The starting design is a 67-residue minibinder with three helices, set against a VOC domain-containing protein from Actinomycetota.

Target sequence: MELRYLYVGSPDVGRAVAAWLRVPGAKARWRFRHFGADVAAIDVGSAPVVLLADHRPPGSILPIYAVDDLDSSLETLEEAGWSRDVGPMGTPEGLACVVRHDDGGTIALLKVERPNAMDSAYADGANAHAVRLAAAP

Starting design: MSKEERVLDNLRLVIWDGFLPIPPGQDRKEAREFVKSAIRMFKEEYPEFKEEIEEIEEMFDEIFENS

Co-folded model of the target and the binder:
């Protein structure tokens, strides 16, 4: 499995994006506003991409791992004492499941079927939920 | 990307964001109600994709029936 995202609780996503964009090499990829939820993606030059979300607990971090096969990965982790917390459920990129272990913490597994789905949605001018980000000078 | 793909992906994101981040010890009933309200609004706003939205709703409801 490969770490793809860190999903970070950020009570003020606009300020968090601004803070991240001052880090050399960091770039905003996309941002959505949806039903009072604000979510932004920051590319830091390598994996993982940082996701900033204002509806998540402040300072919380959920590691999201890409897997080749969700069912077999879930079976392997369950044999090692992990349990499903949420899912499987659909995301724009594919099916995901949150798993938890008392000693190992909480992570999500994601089977990536459409790796560019969010970038494509953001690039489409007709997407009413995408928040346009200005190009950096 | 098609309008359909964009609408369904945004709904999947709302479900992922609205339900996934529930901290331990919080009541998931409020998150379920939030997601169901969002699904209802999507069906009203995009009646042309009603069947596709209902498929997503069915998958979401199964999560609660199996918990």
């Amino acid at each position: 499995m490969e770490l793809r995202y860190l999903y970070v609780g950020s009570p003020d996503v606009g300020r968090a994006v601004a803070a991240w964009l001052r880090v050399p090499g960091a770039k905003a990829r996309w941002r959505f506003r949806h039903f009072g939820a604000d979510v932004a993606a920051i590319d830091v030059g390598s994996a993982p991409v940082v996701l900033l979300a204002d509806h998540r607990p402040p300072g919380s971090i959920l590691p999201i791992y890409a897997v080749d096969d969700l069912d077999s990965s879930l079976e392997t982790l369950e044999e090692a004492g992990w349990s499903r917390d949420v899912g499987p459920m659909g995301t724009p990129e594919g099916l995901a499941c949150v798993v938890r272990h008392d000693d190992g913490g909480t992570i999500a597994l994601l089977k990536v079927e459409r790796p560019n789905a969010m970038d494509s949605a953001y690039a489409d001018g007709a997407n009413a939920h995408a928040v346009r980000l200005a190009a950096a000078p | 990307m098609s309008k359909e793909e964009r609408v369904l992906d945004n709904l999947r994101l709302v479900i992922w964001d609205g339900f996934l981040p529930i901290p331990p010890g919080q009541d998931r009933k409020e998150a379920r109600e939030f997601v169901k309200s969002a699904i209802r609004m999507f069906k009203e706003e995009y009646p042309e994709f009603k069947e596709e939205i209902e498929e997503i709703e069915e998958m979401f409801d199964e999560i609660f029936e199996n918990s």

The binder's first helix makes most of the contact. Its Leu13, Trp16 and Leu20 rest on largely nonpolar target surface, while its Asp17 hydrogen-bonds to the target's Tyr7. The other helices reach the target's Phe35, Asp85 and Met89. None of these binders has been made or tested, so every structure and binding effect here is a prediction.

Each mutant edits the binder and is compared with the baseline, the best design up to that point.

## Mutant 1

What does F19Y + F34Y do?

Result: Predicted affinity is lower. In the baseline, binder Phe19 lies against the target's Val86 and Met89, and binder Phe34 against its Phe35. Each edit adds a hydroxyl near nonpolar surface, but the mutant's placement is too uncertain to show whether either matters.

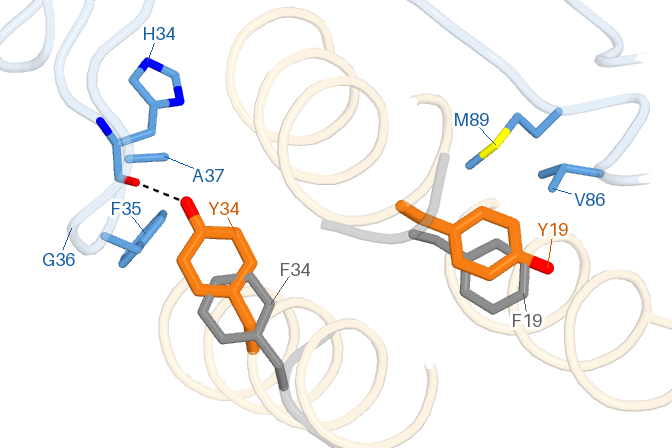
F19Y and F34Y near the target's Phe35, Val86 and Met89, with old side chains gray, new ones orange and target residues blue. Dashes in these pictures mark polar contacts in a single prediction; some don't hold up in repeat predictions, and the text doesn't count them.

## Mutant 2

How does R12A + P23D fare?

Result: The pair is expected to hurt, and no reliable pose emerges. Binder Arg12 covers the target's Gly90, Thr91 and Pro92, which alanine is probably too short to do. The other edit puts a charge where a loop proline meets the target's Pro57.

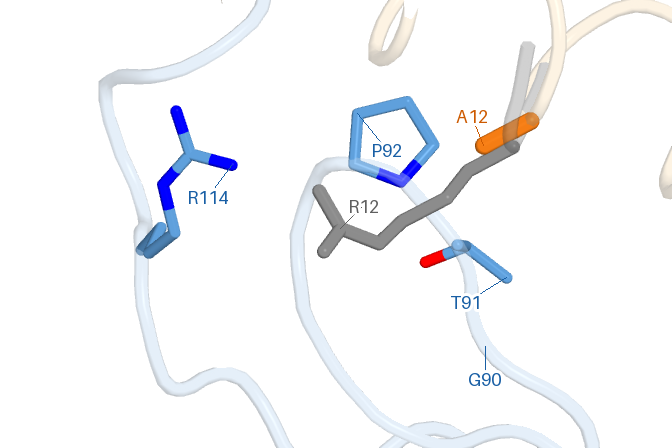
R12A beside the target's Gly90, Thr91, Pro92 and Arg114.

## Mutant 3

What about R6G + R12L + R28Y?

Result: Predicted affinity falls, with the binding mode unresolved. Leucine removes binder Arg12's positive charge near the target's Arg114, but the other edits sacrifice salt bridges to the target's Asp124 and Asp85. Glycine may also loosen the first helix.

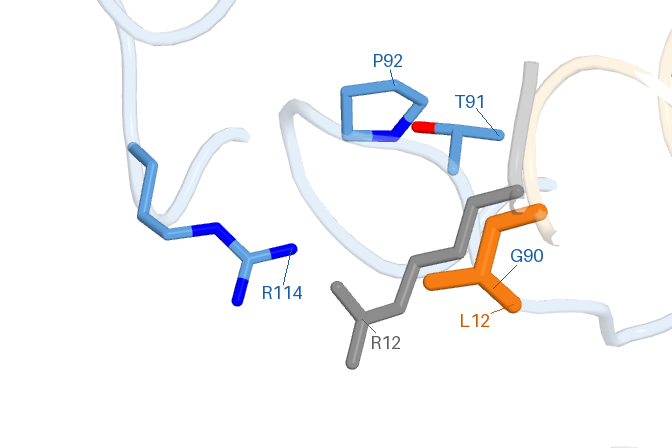
R12L near the target's Gly90, Thr91, Pro92 and Arg114.

## Mutant 4

Does E5Q + G18H change anything?

Result: Predicted affinity is much higher, and this becomes the baseline. Neither first-helix position had a steady contact. Now binder His18 nestles against the target's His34, Phe35 and His55 and hydrogen-bonds to the His34 backbone, while binder Gln5 grazes the target's Arg114. Filling empty space and replacing a flexible glycine could both contribute, though neither edit is tested alone.

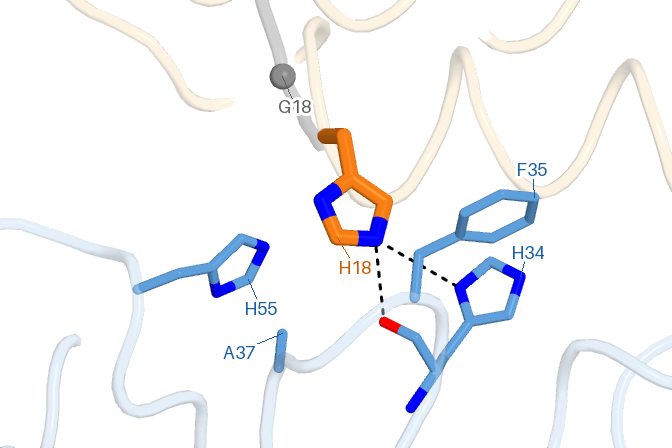
G18H among the target's His34, Phe35, Ala37 and His55.

## Mutant 5

What follows from D9W + N10V + D17H + F42Y?

Result: These edits are expected to hurt badly, and the model cannot place the binder with confidence. Baseline Asp17 hydrogen-bonds to the target's Tyr7, His34 and Tyr122, Asp9 pairs with its Arg114, and Asn10 bonds to its Asp124. Replacing so many polar groups together plausibly explains the drop.

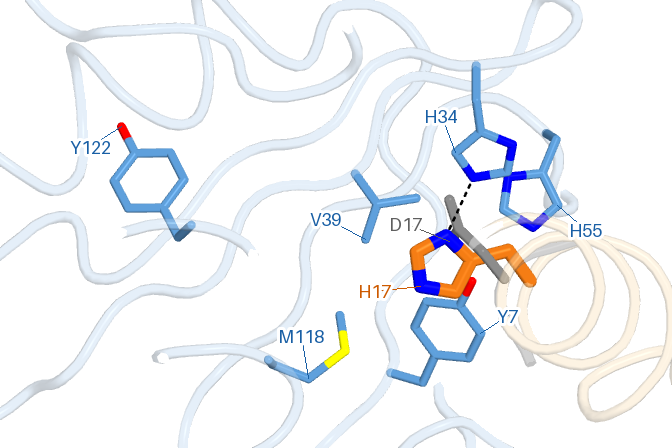
D17H with the target's Tyr7, His34, His55 and Tyr122.

## Mutant 6

How about W16L + L20D + R28N?

Result: Predicted affinity drops sharply. Binder Trp16 spreads across the target's Ile64, Thr91 and Met118, whereas leucine only skims the surface. Binder Asp20 abandons the target's Met89 and Val98, nonpolar partners ill suited to a charge. The salt bridge to the target's Asp85 also goes.

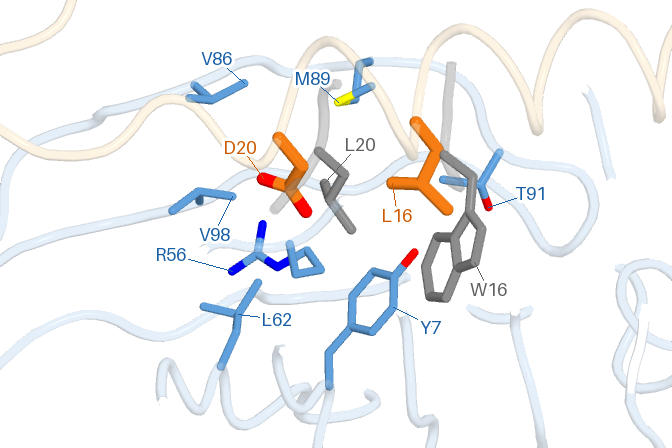
W16L and L20D near the target's Met89, Thr91 and Val98.

## Mutant 7

What happens with L13I + D17W + H18Q?

Result: Predicted affinity is far lower. Binder Trp17 finds room to pack and still bonds to the target's Tyr122, but loses the hydrogen bonds to its Tyr7 and His34. Binder Ile13 keeps similar neighbours, while Gln18 only brushes the target's Phe35. Extra bulk seems a poor substitute for the aspartate's polar network.

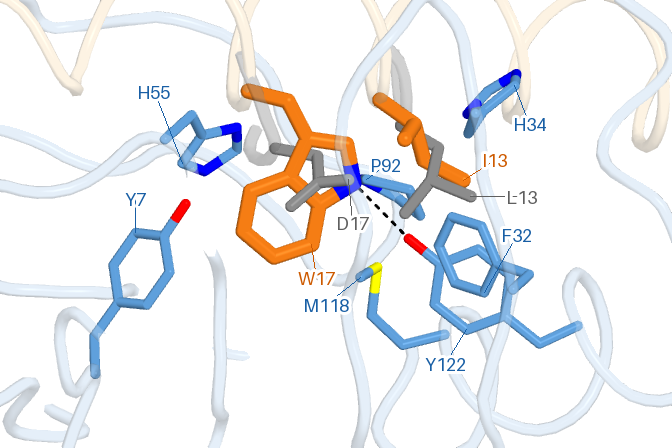
D17W and L13I among the target's Tyr7, His34, Pro92 and Tyr122.

## Mutant 8

Where does D17L + L20Y + P21D + I63Y lead?

Result: The set is expected to hurt greatly, and yields no trustworthy pose. Leucine cannot reproduce binder Asp17's side-chain hydrogen bonds. The tyrosines may also crowd the target's Met89, which both replaced residues touch, but the cause cannot be separated out.

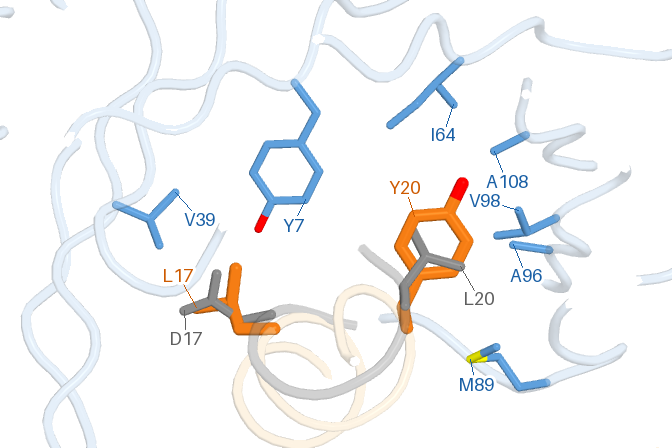
D17L and L20Y near the target's Tyr7, Met89 and Val98.

## Mutant 9

What is the effect of N10R + L20I + P21V?

Result: Predicted affinity rises substantially, and all three edits join the baseline. Binder Asn10 hydrogen-bonded to the target's Asp124; the longer, positive arginine forms a salt bridge there and bonds to the backbone of the target's Ala126. Binder Ile20 settles on the target's Val86 and Met89, and Val21 on its Tyr7 and Leu62. Charge pairing and nonpolar fit may share the credit.

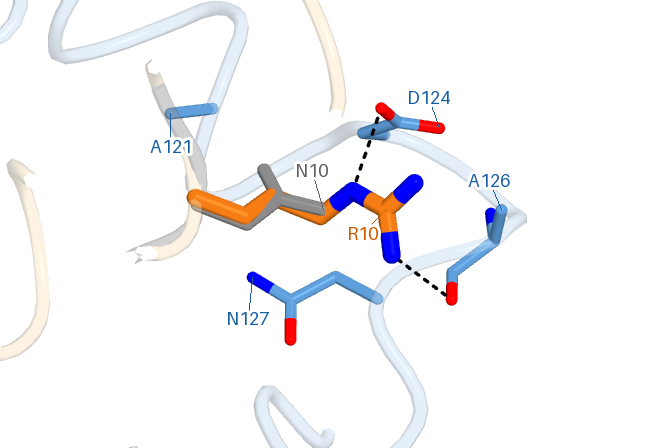
N10R beside the target's Asp124, Ala126 and Asn127.

## Mutant 10

How does L13V + P23L + P24T + R28W compare?

Result: Predicted affinity is much lower. The shorter binder Val13 no longer reaches the target's Met118 or Ala121, and Trp28 cannot pair with its Asp85. Binder Leu23 finds the target's Val86 and Val98, but removing both prolines may leave the loop too flexible.

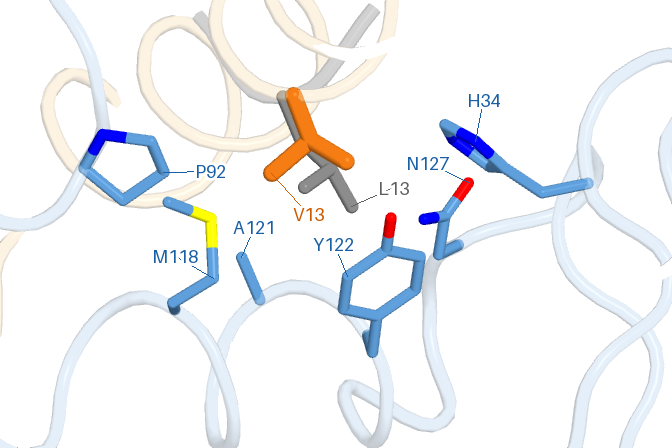
L13V among the target's Pro92, Met118, Ala121 and Tyr122.

## Mutant 11

What comes of R12I + F60V?

Result: A large loss of affinity is predicted. Binder Ile12 keeps the target's Gly90 and Thr91 but misses Pro92, which binder Asp9 also leaves. Binder Phe60 only grazed the target's Met89, so shrinking it may matter more to the binder's own fold.

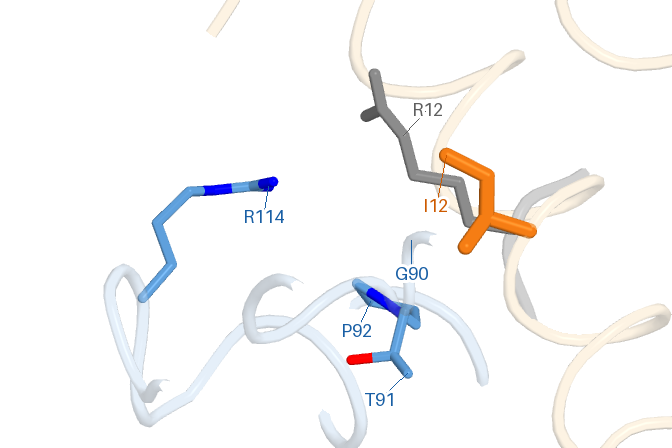
R12I by the target's Gly90, Thr91 and Pro92.

## Mutant 12

And R12L + D17F + S67Q?

Result: This is expected to hurt severely, with no dependable pose. Phenylalanine lacks binder Asp17's hydrogen-bonding side chain, and leucine lacks Arg12's reach. Binder Ser67, at the chain's end, has little contact to lose.

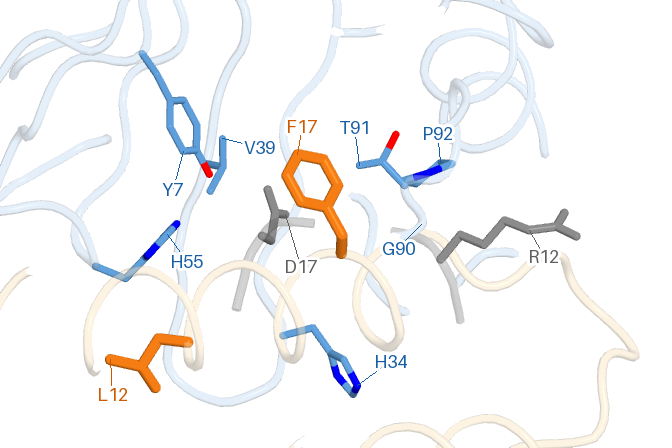
D17F and R12L near the target's Tyr7, His34, Thr91 and Pro92.

## Mutant 13

What does L13F + V14D bring?

Result: Predicted affinity falls steeply, and the binder's position is uncertain. Binder Leu13 is enclosed by target residues including Pro92, Met118 and Tyr122, so a ring may not fit. Binder Asp14 puts a charge where valine met the target's His34 and Phe35.

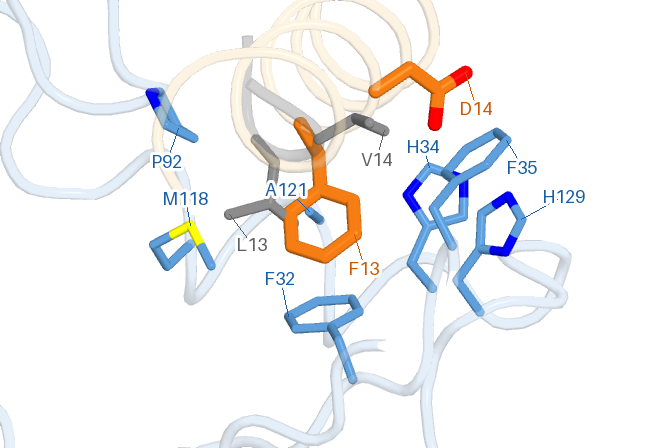
L13F and V14D near the target's His34, Phe35, Pro92 and Met118.

## Mutant 14

How does F19Y + I22K + I63V + F64Y perform?

Result: Predicted affinity is higher, making this the baseline. The contacts hardly explain why. Binder Tyr19 stays on the target's Val86, and Val63 on its Gly87 and Met89, while Lys22 remains peripheral and Tyr64 has no steady partner. F19Y also appeared in mutant 1, so its own effect is unsettled.

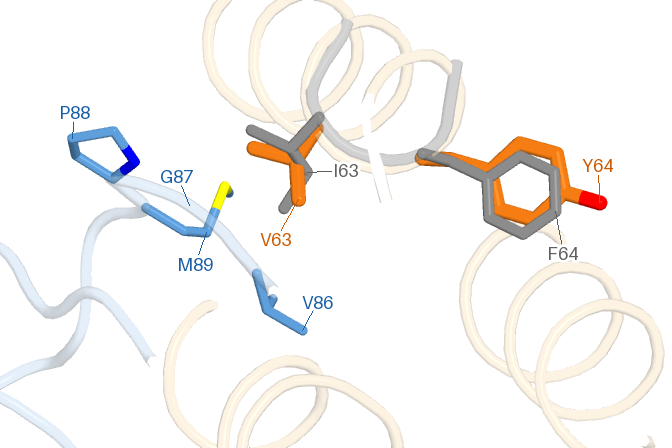
I63V and F64Y near the target's Val86, Gly87, Pro88 and Met89.

## Mutant 15

What does W16F + D17F change?

Result: The pair is expected to hurt. The smaller binder Phe16 retains the target's Thr91 and Met118 but loses Tyr7 and Ile64. Binder Phe17 packs into the aspartate's site and keeps the backbone bond to the target's His55, yet gives up the side-chain hydrogen bonds. Either loss could account for the decline.

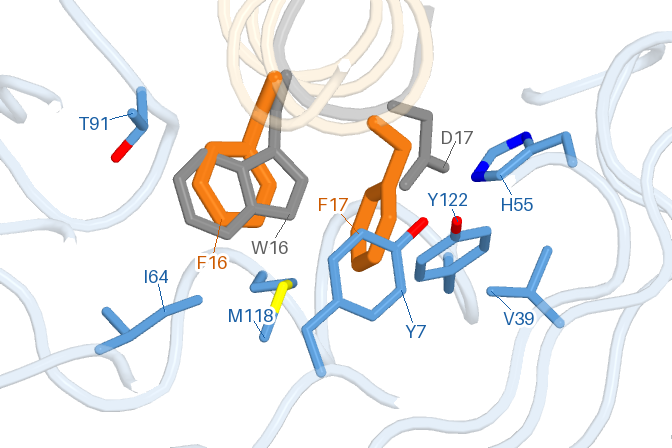
W16F and D17F among the target's Tyr7, Ile64, Met118 and Tyr122.

## Mutant 16

What about R12W + R28N + M41L?

Result: Predicted affinity goes down. Binder Trp12 covers the same target residues as arginine, without the nearby like charge. However, binder Asn28 loses the salt bridge to the target's Asp85, and Leu41 slips off its Phe35. These losses may outweigh any relief of repulsion.

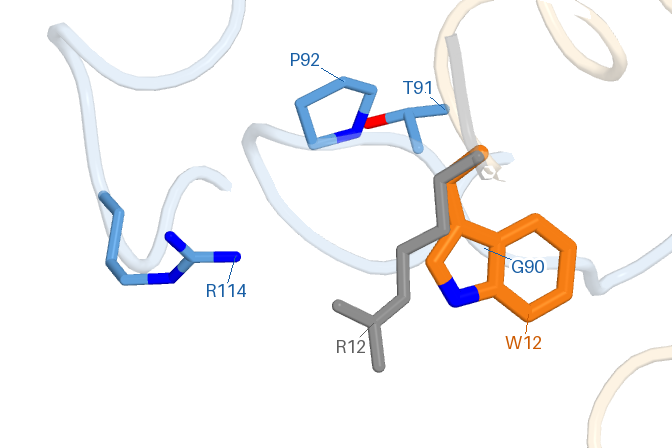
R12W beside the target's Gly90, Thr91, Pro92 and Arg114.

## Mutant 17

How does I20W + K22Y turn out?

Result: Predicted affinity is far lower. Binder Trp20 extends to the target's Ala96, Cys97 and Val98, while Tyr22 makes only glancing contact. Between them, binder Val21 loses the target's Tyr7, Leu62 and Arg56, suggesting that the added bulk displaces the end of the helix.

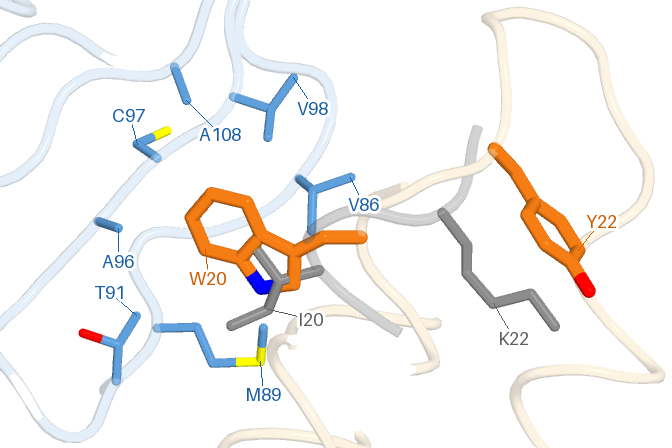
I20W and K22Y near the target's Val86, Met89, Ala96 and Val98.

## Mutant 18

What happens with D9Y + L13F?

Result: These edits are expected to hurt considerably. Binder Tyr9 trades a salt bridge with the target's Arg114 for packing and a hydrogen bond. Binder Phe13 loses the target's Ala121 and Tyr122, and Arg10 no longer packs against its Asp124 or Ala126. The larger rings may shift the helix.

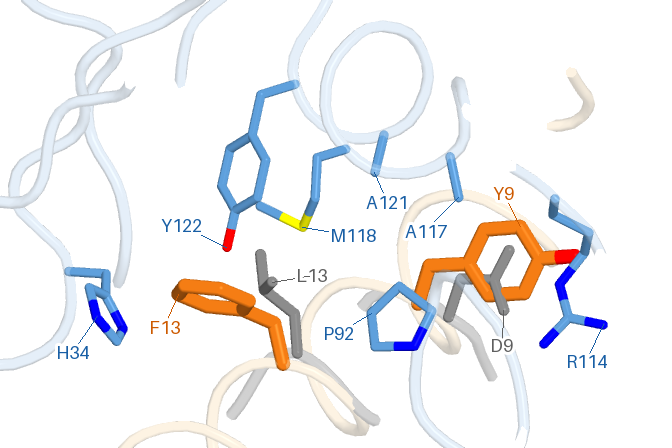
D9Y and L13F near the target's Pro92, Arg114, Ala121 and Tyr122.

## Mutant 19

What does H18N + R28K do?

Result: Predicted affinity is essentially unchanged, and the baseline stays. Binder Lys28 preserves the salt bridge to the target's Asp85. Binder Asn18 loses the bond to the target's His34 backbone, while Asp17 gains contact with its His55. Histidine itself therefore seems dispensable at position 18.

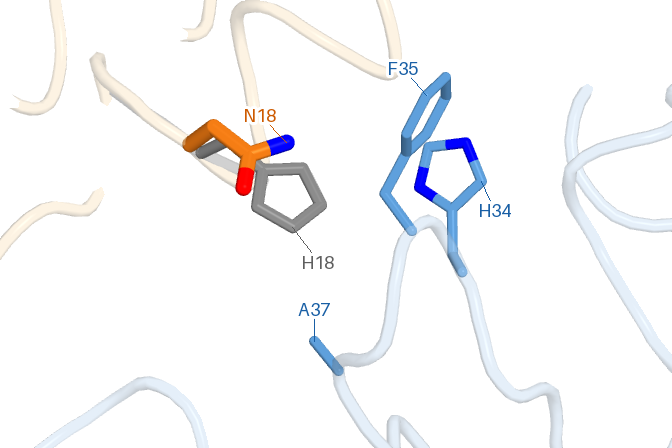
H18N beside the target's His34, Phe35 and Ala37.

## The final design

Mutant 14 is the best overall, with a confidently modelled interface and much higher predicted affinity than the start. It carries E5Q + N10R + G18H + F19Y + L20I + P21V + I22K + I63V + F64Y.

Final sequence: MSKEQRVLDRLRLVIWDHYIVKPPGQDRKEAREFVKSAIRMFKEEYPEFKEEIEEIEEMFDEVYENS

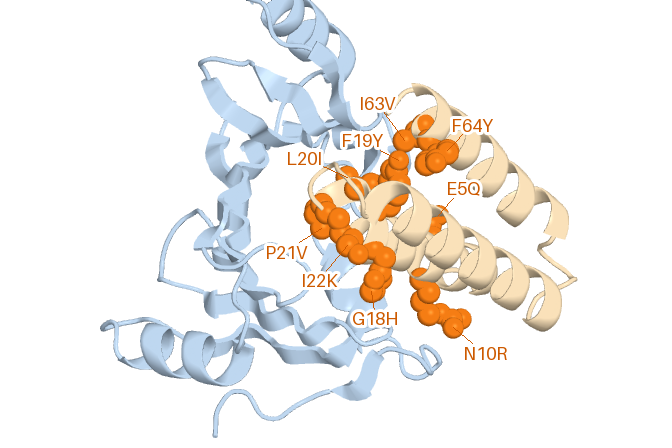
The final complex, with the target pale blue, the binder pale orange and side chains that differ from the start as orange spheres.

## What this target wants

Every mutant combines edits, so preferences at single positions are inferences. The predictions favor a first helix centred on binder Leu13, Trp16 and Asp17: a snug aliphatic side chain by the target's Pro92 and Met118, a broad ring reaching its Ile64, and a small carboxylate bonded to its Tyr7, His34 and Tyr122.

Around that centre, they favor complementary charges, with binder Asp9 facing the target's Arg114, Arg10 facing Asp124, and arginine or lysine at 28 facing Asp85. Modest nonpolar side chains suit binder positions 14, 20, 21 and 63, and histidine or asparagine suits 18. Binder Arg12 is worth keeping despite the like charge nearby, since every mutant replacing it has lower predicted affinity.

The predictions argue against replacing binder Asp17, shrinking Trp16, reshaping Leu13, or putting a negative charge or a large ring at position 20.